# Mutating a minibinder against a bacterial polyketide cyclase

A valine on a strand of a bacterial polyketide cyclase offered a small hydrophobic foothold among largely polar neighbors. This protein was the target of a 63-residue helical minibinder.

Target sequence: MLPQHTLSISINRPPEVVYDFAWQPEAFMKWASGLAKTLVQAKGKWIAHTPNGPVQVRFTPHNHFGILDHWVVPPTGEETYIGLRVIPNQAGSEVVFTFYRTPEMDDATFEADRETIRADLETLKGIVEGGAISPGYPEAQP

Starting binder: GISEEQYEELYNKLKEETGFTEDQILAVIEVYETDPDVKNATQEEIDEVVEENRRLAEKLRAQ

This is the structural model for those sequences.
Amino acid sequence: MLPQHTLSISINRPPEVVYDFAWQPEAFMKWASGLAKTLVQAKGKWIAHTPNGPVQVRFTPHNHFGILDHWVVPPTGEETYIGLRVIPNQAGSEVVFTFYRTPEMDDATFEADRETIRADLETLKGIVEGGAISPGYPEAQP
Amino acid sequence: GISEEQYEELYNKLKEETGFTEDQILAVIEVYETDPDVKNATQEEIDEVVEENRRLAEKLRAQ
């Protein structure tokens, strides 16, 4: 069992609004930086380019449970399950991302992955809330 | 696998019709090069994958 880590972000939009955007495979390319420039179609499948070659990404079908889970499926070897959920919080939403640290992942690699996921969640928030401010930009700070 | 001629056709058509980055183009081609069930891609398969990605590229630009 790998050590799990969870990041979440609060989004000030109803869960249905967040989900209706985020469930589409092409929407992942707009906020999930790992897929932003490499997701293509081949043989009726979604394919992402990785440093270790192409992988299939298998997306959960549209559903009413806020499930955005997906699998990374290498040409050979075991698939990786990615837990990603939209859950209600009163009038708004929480988007919850579970990720894992592998034994070969050093501290620097893990922290870079964690920061990437955090930034991606901020991008998602910005898109669905109406194109709000990008993370890390100081606004009106003369 | 695919032949060298099919490789060049896929590369050129994807570049011209989608505007994809080299990484995206190579990701498509690598599927056909690494799939153990593909011995010789047909022209129909080549045309279909180019069209799939042309439509994806349009969709991404349209938002």
């Amino acid at each position: 069992m790998l050590p799990q880590h969870t990041l979440s972000i609060s989004i000030n939009r109803p869960p249905e609004v967040v989900y209706d955007f985020a469930w589409q495979p092409e929407a992942f390319m707009k906020w999930a930086s790992g897929l932003a420039k490499t997701l293509v179609q081949a043989k009726g499948k979604w394919i992402a380019h990785t440093p270790n070659g192409p992988v299939q990404v298998r997306f959960t079908p549209h559903n009413h449970f806020g499930i955005l889970d997906h699998w990374v499926v290498p040409p050979t070897g075991e698939e990786t399950y990615i837990g990603l959920r939209v859950i209600p919080n009163q009038a708004g939403s929480e988007v919850v991302f579970t990720f894992y640290r592998t034994p070969e992942m050093d501290d620097a690699t893990f922290e870079a992955d964690r920061e990437t996921i955090r930034a991606d969640l901020e991008t998602l928030k910005g898109i669905v809330e109406g194109g709000a401010i990008s993370p890390g930009y100081p606004e009106a700070q003369p | 696998g695919i032949s060298e001629e099919q490789y060049e056709e896929l590369y050129n058509k994807l570049k011209e019709e989608t505007g994809f980055t080299e990484d995206q183009i190579l990701a498509v081609i690598e599927v056909y090069e690494t799939d153990p069930d593909v011995k010789n891609a047909t022209q129909e398969e080549i045309d279909e994958v180019v069209e799939e990605n042309r439509r994806l590229a349009e969709k991404l630009r349209a938002q």

That valine, target Val40, was ringed by binder residues Phe20, Gln24, Val28 and Leu56. The binder's second helix lay across the target's strands, while its third reached a helical patch containing target Glu26, Met29 and Lys30. All structures and binding changes described here were computed from modelled interfaces, not measured. Each variant was made from the best design so far and compared with it.

## Ala27Trp

Ala27Trp, applied to the starting design, yielded a binder predicted to be looser. In helix 2, the alanine had only grazed target Val40, Ile47 and Pro54. Tryptophan pressed against these and His49, and binder Asp35 gained a salt bridge to target Lys45, but binder Asp23 lost contact with His49. The large ring may have crowded its neighbors, and it was not kept.

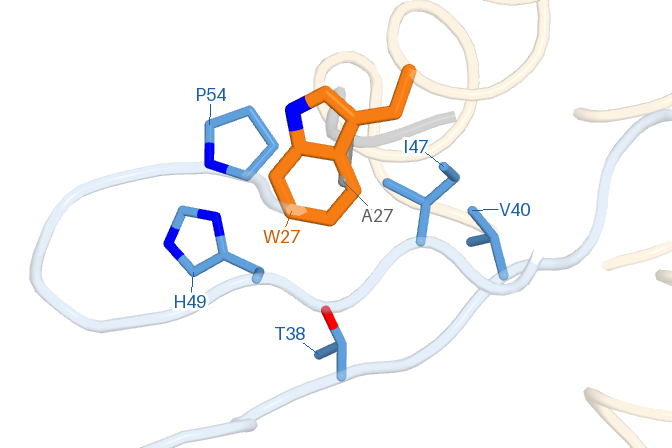
Binder Ala27Trp, with the old side chain in gray, the new one in orange, and target Val40, Ile47, His49 and Pro54 in blue. In every panel, a dashed line is a polar contact in that particular model; the text goes by what most predictions agree on, which may be fewer bonds.

## Gln24Pro, Val31Thr, Glu52Ser and Leu56Lys

As a result of Gln24Pro, Val31Thr, Glu52Ser and Leu56Lys, much predicted affinity was lost. The original residues, in helices 2 and 3, had covered target Val40, Gln41, Trp46, Ile47 and their neighbors, but the variant could not be placed reliably. Proline can distort a helix, and threonine and lysine bring polarity to hydrophobic contacts, so several causes were plausible.

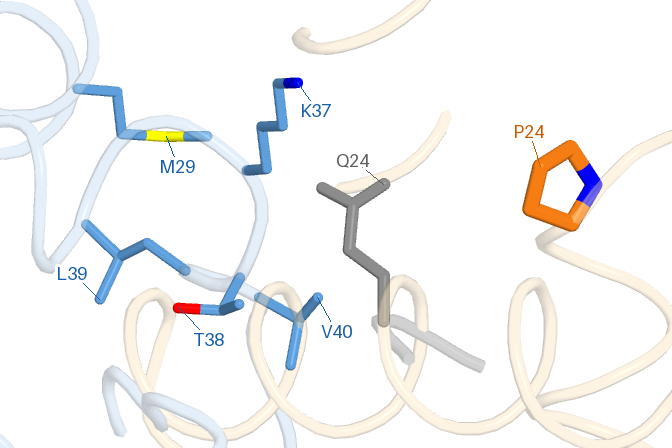
Binder Gln24Pro, laid onto the earlier design's pose, near target Lys37, Thr38, Leu39 and Val40.

## Glu30Gly and Asn53Glu

Were the binder to take on Glu30Gly and Asn53Glu, the expected result would be a large loss of binding. Glu30 in helix 2 had rested against target Pro54, and Asn53 in helix 3 had hydrogen-bonded to the backbone of target Gln41. No dependable arrangement emerged for the variant. Glycine may have loosened the helix, or glutamate may have failed to replace asparagine as a hydrogen-bond donor.

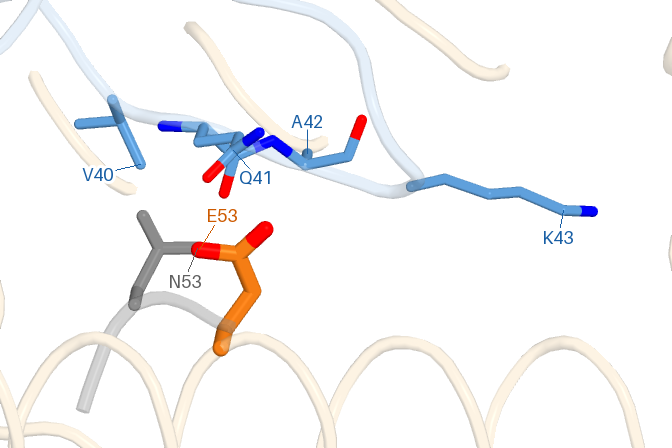
Binder Asn53Glu beside target Val40, Gln41, Ala42 and Lys43.

## Gln24Trp

With Gln24Trp, affinity was predicted to decrease sharply. The glutamine, early in helix 2, had lain against target Thr38 and Val40, and its replacement left the binder's position uncertain. A rigid indole probably could not fit where the slender, polar side chain had been.

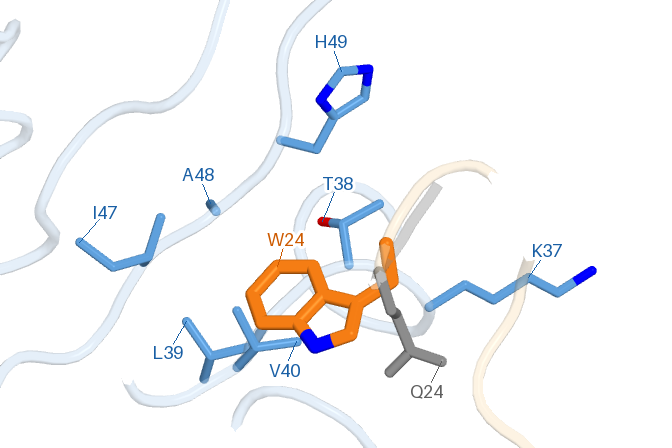
Binder Gln24Trp, superimposed on the earlier design's pose, with target Thr38, Val40, Ile47 and His49.

## Asp35Leu

Asp35Leu yielded a looser binder in the model. This loop residue exchanged a salt bridge with target Lys43 for a contact with target Pro75. Elsewhere, binder Glu30 gained a hydrogen bond to target His49 and binder Asp37 a salt bridge to target Lys45, while binder Asp23 left His49. The gains apparently did not repay the loss of the original charge pair.

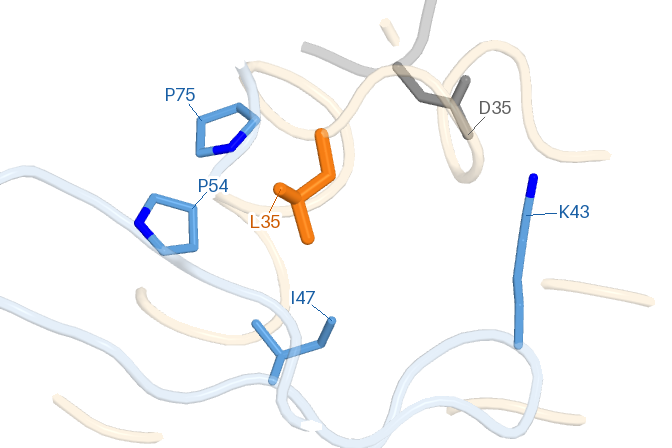
Binder Asp35Leu with target Lys43, Ile47, Pro54 and Pro75.

## Glu30Leu and Leu56Lys

As a result of Glu30Leu and Leu56Lys, computed affinity fell steeply, and the starting sequence remained the best design so far. Glu30 had touched target Pro54, and Leu56 had sat against target Val40 and Trp46. The variant had no trustworthy bound structure. A charge beside those hydrophobic residues was a likely liability, although neither mutation was tested alone.

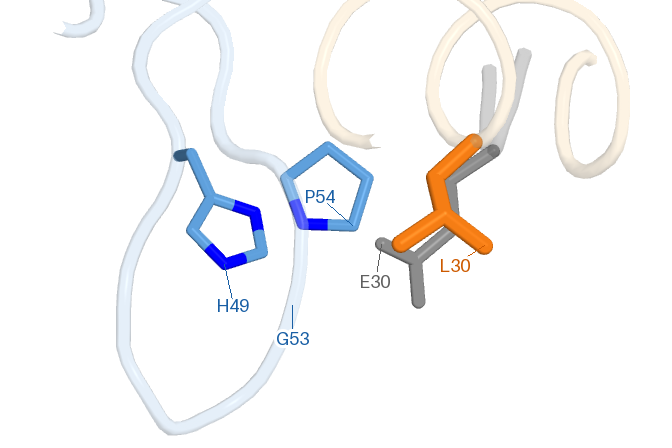
Binder Glu30Leu, placed on the earlier design's pose, near target His49, Gly53 and Pro54.

## Lys59Tyr and Ala62Ser

When the binder took on Lys59Tyr and Ala62Ser, the result was an improvement in predicted binding. Lys59 in helix 3 had formed a salt bridge with target Glu26. Tyrosine instead lay across target Glu26, Ala27 and Lys30, its backbone hydrogen-bonded to Lys30, and binder Leu56 gained contact with target Glu26 and Met29.

Position 62 made no steady contact before or after. A broad ring covering the target helix was therefore the likelier explanation, though its effect was not isolated. Both mutations were carried forward.

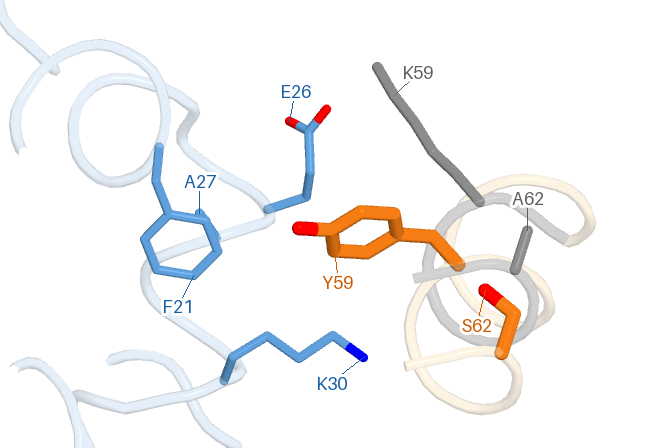
Binder Lys59Tyr and Ala62Ser with target Phe21, Glu26, Ala27 and Lys30.

## Asp23Gly

With Asp23Gly, affinity was expected to increase. The aspartate, near the start of helix 2, had touched and hydrogen-bonded to target His49, whereas glycine bonded to it through the backbone. Binder Ala27 also settled against His49, and binder Gln24 gained a hydrogen bond to the backbone of target Leu39. Removing a side chain seemingly let the helix approach more closely. The glycine was kept.

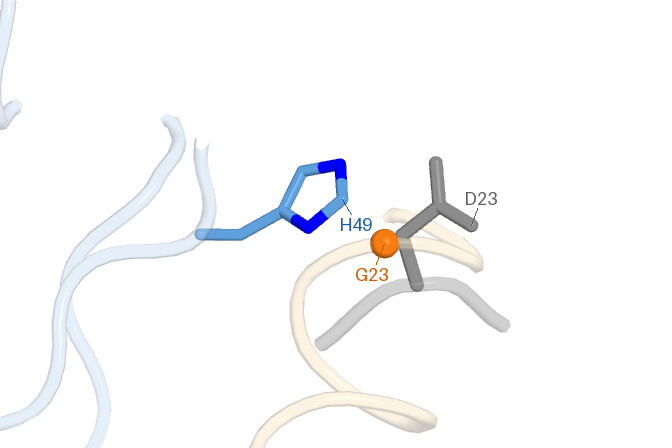
Binder Asp23Gly beside target His49.

## Val28Met and Val38Ala

Val28Met and Val38Ala together yielded a binder predicted to be far looser. Val28 in helix 2 had met target Val40, and Val38 in a loop had met target Lys43. The model could not settle on a placement for the variant. Methionine may have been too long for its space, or alanine too small to support the loop.

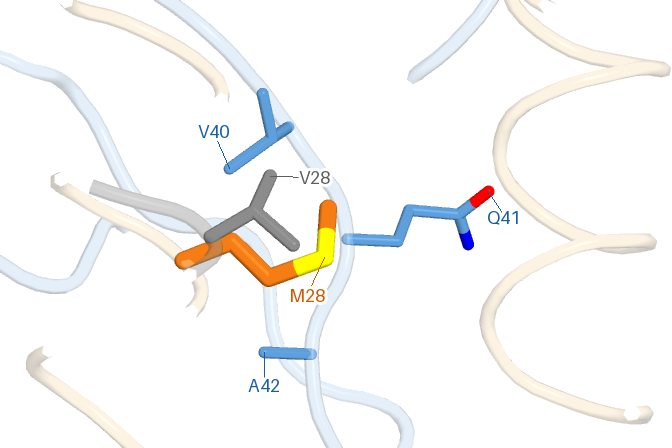
Binder Val28Met near target Val40, Gln41 and Ala42.

## Ala27Phe and Tyr59Gln

As a result of Ala27Phe and Tyr59Gln, a great deal of modelled affinity was lost. Binder Ala27 had rested on target His49, and Tyr59 had covered the target's helical patch. No reliable complex was obtained. Crowding by phenylalanine would agree with the earlier tryptophan result, but removal of the tyrosine ring could also have mattered.

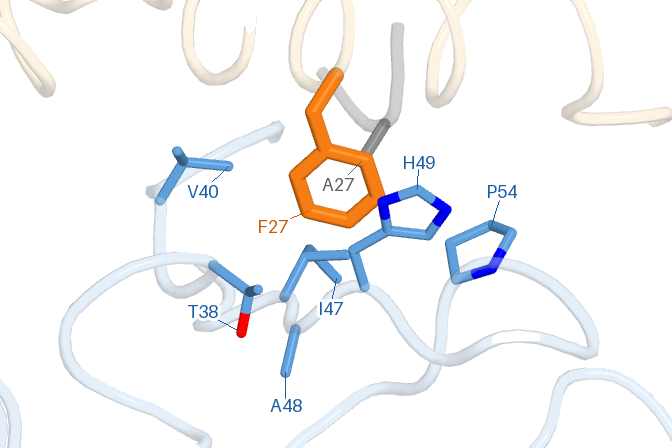
Binder Ala27Phe among target Val40, Ile47, His49 and Pro54.

## Glu30Asp, Tyr32Ile, Val49Thr and Leu56Phe

Were the binder to adopt Glu30Asp, Tyr32Ile, Val49Thr and Leu56Phe, the predicted result would be a severe loss of binding. In helix 2, Asp30 scarcely reached target Pro54, and positions 31 and 32 lost target Lys43. In helix 3, Thr49 gave up target Ala42, while Phe56 added target Leu39. Packing along the strands had thinned, but no single mutation could be blamed from this variant.

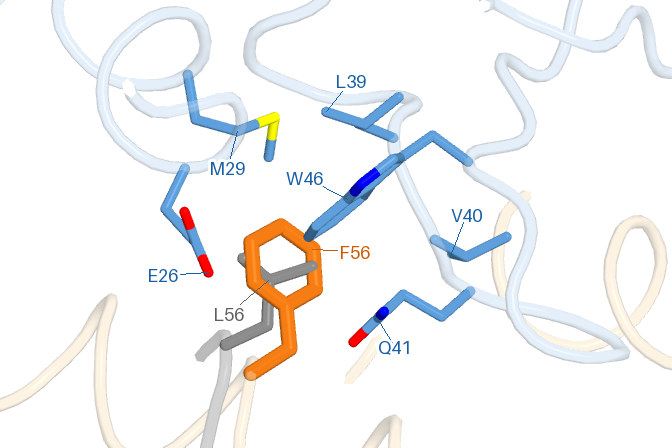
Binder Leu56Phe with target Glu26, Met29, Leu39, Val40 and Trp46.

## Gln24Ala

With Gln24Ala, computed affinity decreased greatly. Glutamine had stretched along target Lys37, Thr38 and Val40 and hydrogen-bonded to the backbone of target Leu39, whereas alanine merely brushed Val40. The bond from binder Gly23 to target His49 also disappeared. Since both a larger and a smaller residue had fared badly, the position appeared to need glutamine's particular reach and amide group.

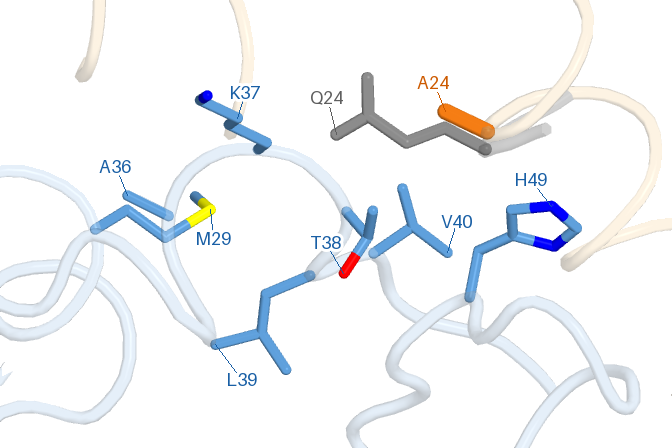
Binder Gln24Ala near target Lys37, Thr38, Leu39, Val40 and His49.

## Glu22Asp, Val28Ile, Ala41Leu and Leu60Ala

Glu22Asp, Val28Ile, Ala41Leu and Leu60Ala, applied together, yielded a binder predicted to be tighter. Binder positions 22 and 41 had no lasting contact with the target in either form. Ile28 still met target Val40, Ala60 in helix 3 still met target Met29, and binder Tyr32 took over a contact with target Ala42 from binder Val49.

Isoleucine keeps valine's branched shape and adds a carbon, so it may have filled the space more snugly, but the contacts did not single out a cause. All four mutations entered the best design so far.

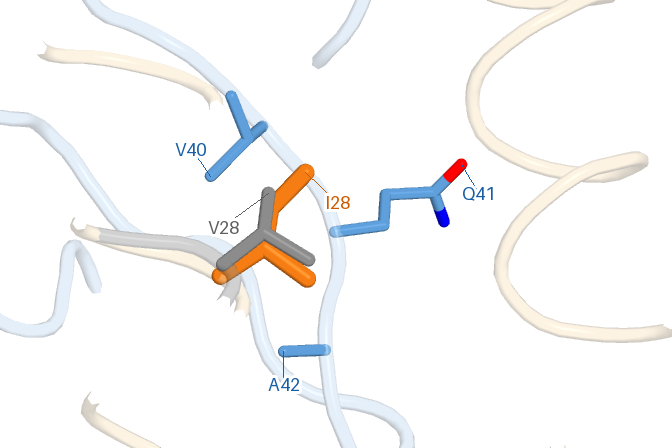
Binder Val28Ile beside target Val40, Gln41 and Ala42.

## Leu56Phe

As a result of Leu56Phe alone, much of the predicted affinity was lost. Phenylalanine retained leucine's contacts with target Glu26, Met29, Val40 and Trp46 and added Leu39, but binder Tyr59 lost contact with target Ala27. The larger, flatter side chain may have propped helix 3 away from its preferred position. It could thus have contributed to the loss in the earlier variant that contained it.

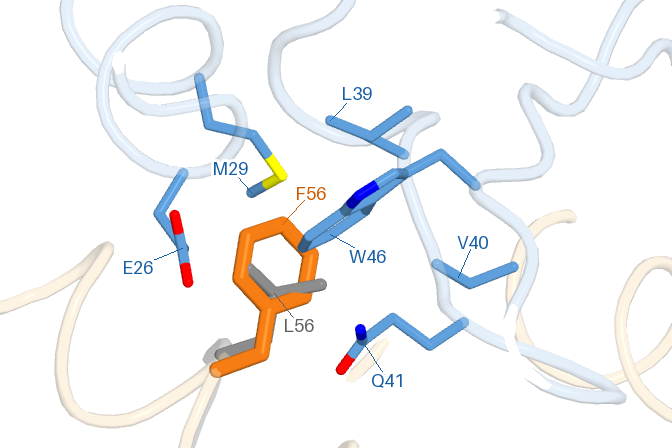
Binder Leu56Phe among target Glu26, Met29, Leu39, Val40 and Trp46.

## Glu30Arg and Ala60Leu

When the binder took on Glu30Arg and Ala60Leu, the computed result was a loss of binding. The two positions kept their respective target partners, Pro54 and Met29, but binder Gln24 lost its hydrogen bond to target Leu39. Either the reversed charge or the restored bulk might have shifted the binder, and the local contacts did not reveal which.

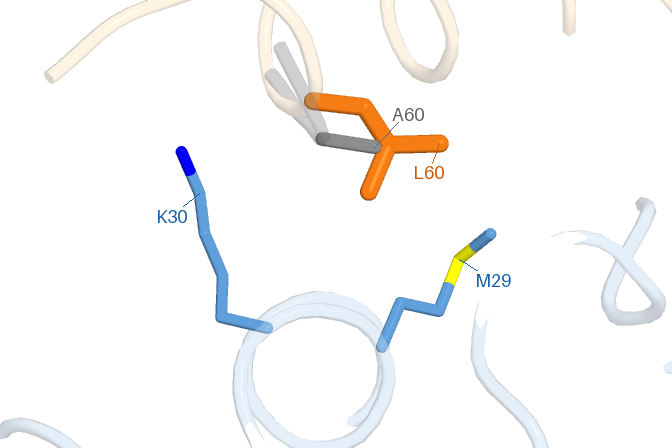
Binder Ala60Leu with target Met29 and Lys30.

## Phe20Val and Leu56Arg

With Phe20Val and Leu56Arg, affinity was predicted to decrease markedly. Both original residues had touched target Val40, and the variant found no convincing position on the target. As in the lysine variants, a charge at binder position 56 probably suited the hydrophobic surface poorly, although shrinking loop residue 20 may have added to the loss.

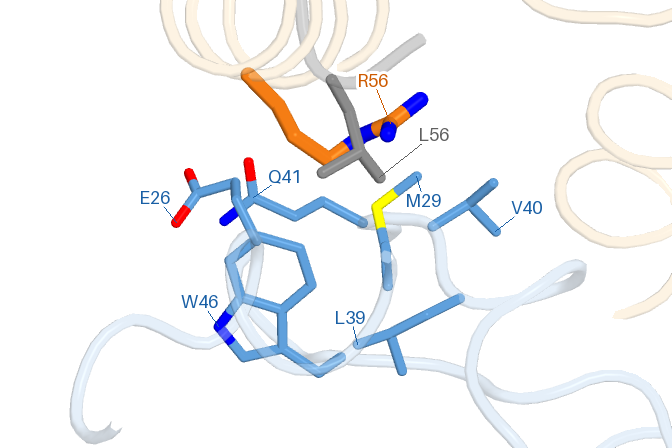
Binder Leu56Arg near target Glu26, Met29, Val40 and Trp46.

## Gln24Glu, Val38Ile, Glu52Leu and Tyr59Trp

Gln24Glu, Val38Ile, Glu52Leu and Tyr59Trp yielded a binder modelled as looser. Ile38 leaned on target Lys43, Leu52 stayed against target Gln41, and Trp59 reached out to target Ile133, Ser134 and Pro135. Glu24 hydrogen-bonded to target Thr38 in place of the Leu39 backbone. Meanwhile, binder Gly23 and Ala27 lost target His49, and binder Glu30 lost target Pro54. The disturbance along helix 2 may have outweighed the new contacts at the rim.

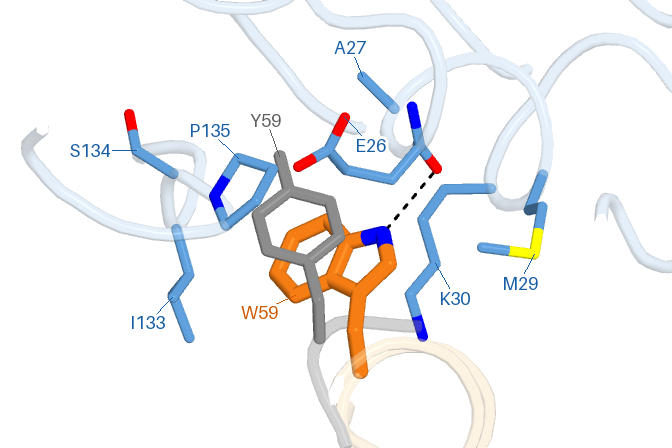
Binder Tyr59Trp with target Glu26, Lys30, Ile133, Ser134 and Pro135.

## Phe20Met

As a result of Phe20Met, predicted affinity was neither appreciably gained nor lost. Methionine lay against target Val40 as phenylalanine had, suggesting that this loop position did not require an aromatic ring. The best design so far kept Phe20.

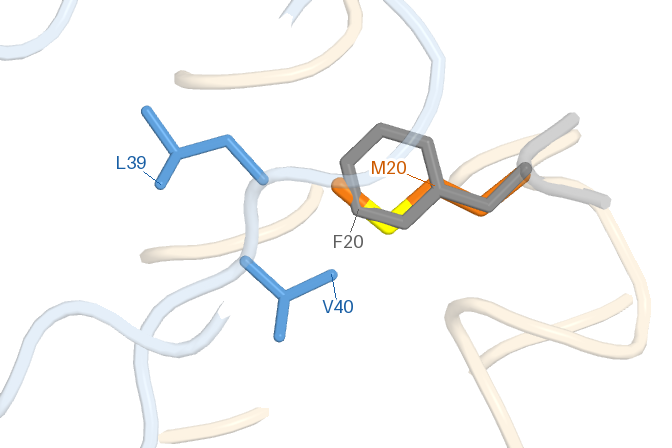
Binder Phe20Met beside target Leu39 and Val40.

## Phe20Leu

Were the binder to take on Phe20Leu, essentially no change in binding would be expected. Leucine only skimmed target Val40, so phenylalanine's fuller contact there probably contributed little. This mutation was not carried forward.

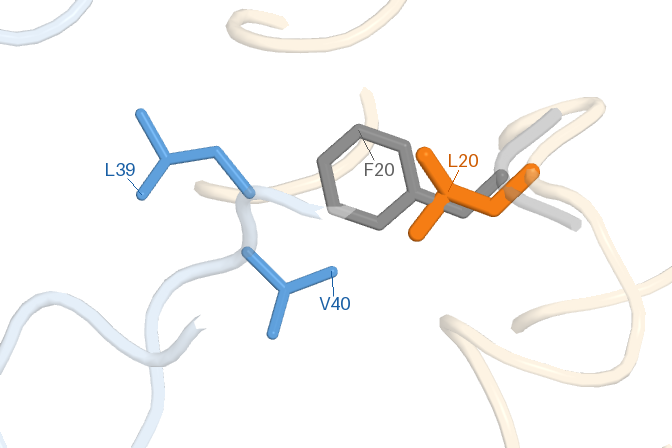
Binder Phe20Leu near target Leu39 and Val40.

## The design with Glu22Asp, Asp23Gly, Val28Ile, Ala41Leu, Lys59Tyr, Leu60Ala and Ala62Ser

Best design overall: GISEEQYEELYNKLKEETGFTDGQILAIIEVYETDPDVKNLTQEEIDEVVEENRRLAEYARSQ

This design was predicted to bind far better than the starting one, and its interface was modelled with confidence. In the final structure, binder Ser62 hydrogen-bonded to target Lys30, a contact not seen when the serine was introduced, and binder Tyr32 bonded to the backbone of target Lys43.

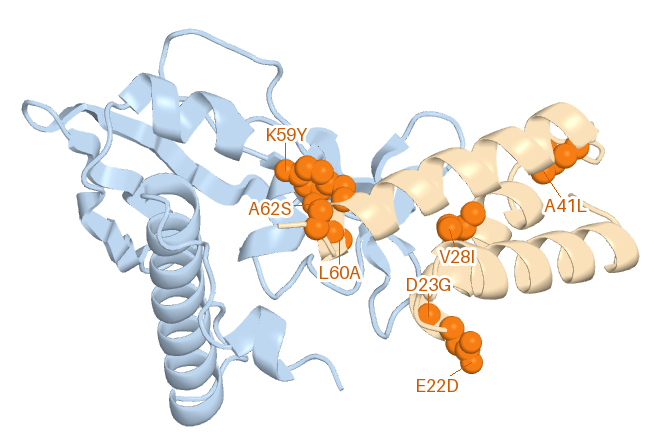
The whole final complex, with the target in pale blue, the binder in pale orange and the side chains that differ from the start as orange spheres.

Taken together, the predictions favored a close fit around target Val40. The clearest preferences were for glutamine at binder position 24, bonding to the target's Leu39 backbone, and leucine at 56, seated against target Met29, Val40 and Trp46. They also favored small residues facing target His49, namely glycine at 23 and alanine at 27, and aspartate at 35 opposite target Lys43.

Less certain, because the evidence came from combined mutations, was the preference for branched hydrophobic residues at binder positions 28 and 31, glutamate at 30, asparagine at 53, tyrosines at 32 and 59, and alanine at 60. Position 20 tolerated phenylalanine, methionine or leucine.

The predictions argued against aromatic bulk at binder positions 24, 27 and 56, against shortening Gln24, and probably against positive charge at 56. On this target, side chains that touched more of the surface often fared worse than those that let the helices lie close and preserved their hydrogen bonds.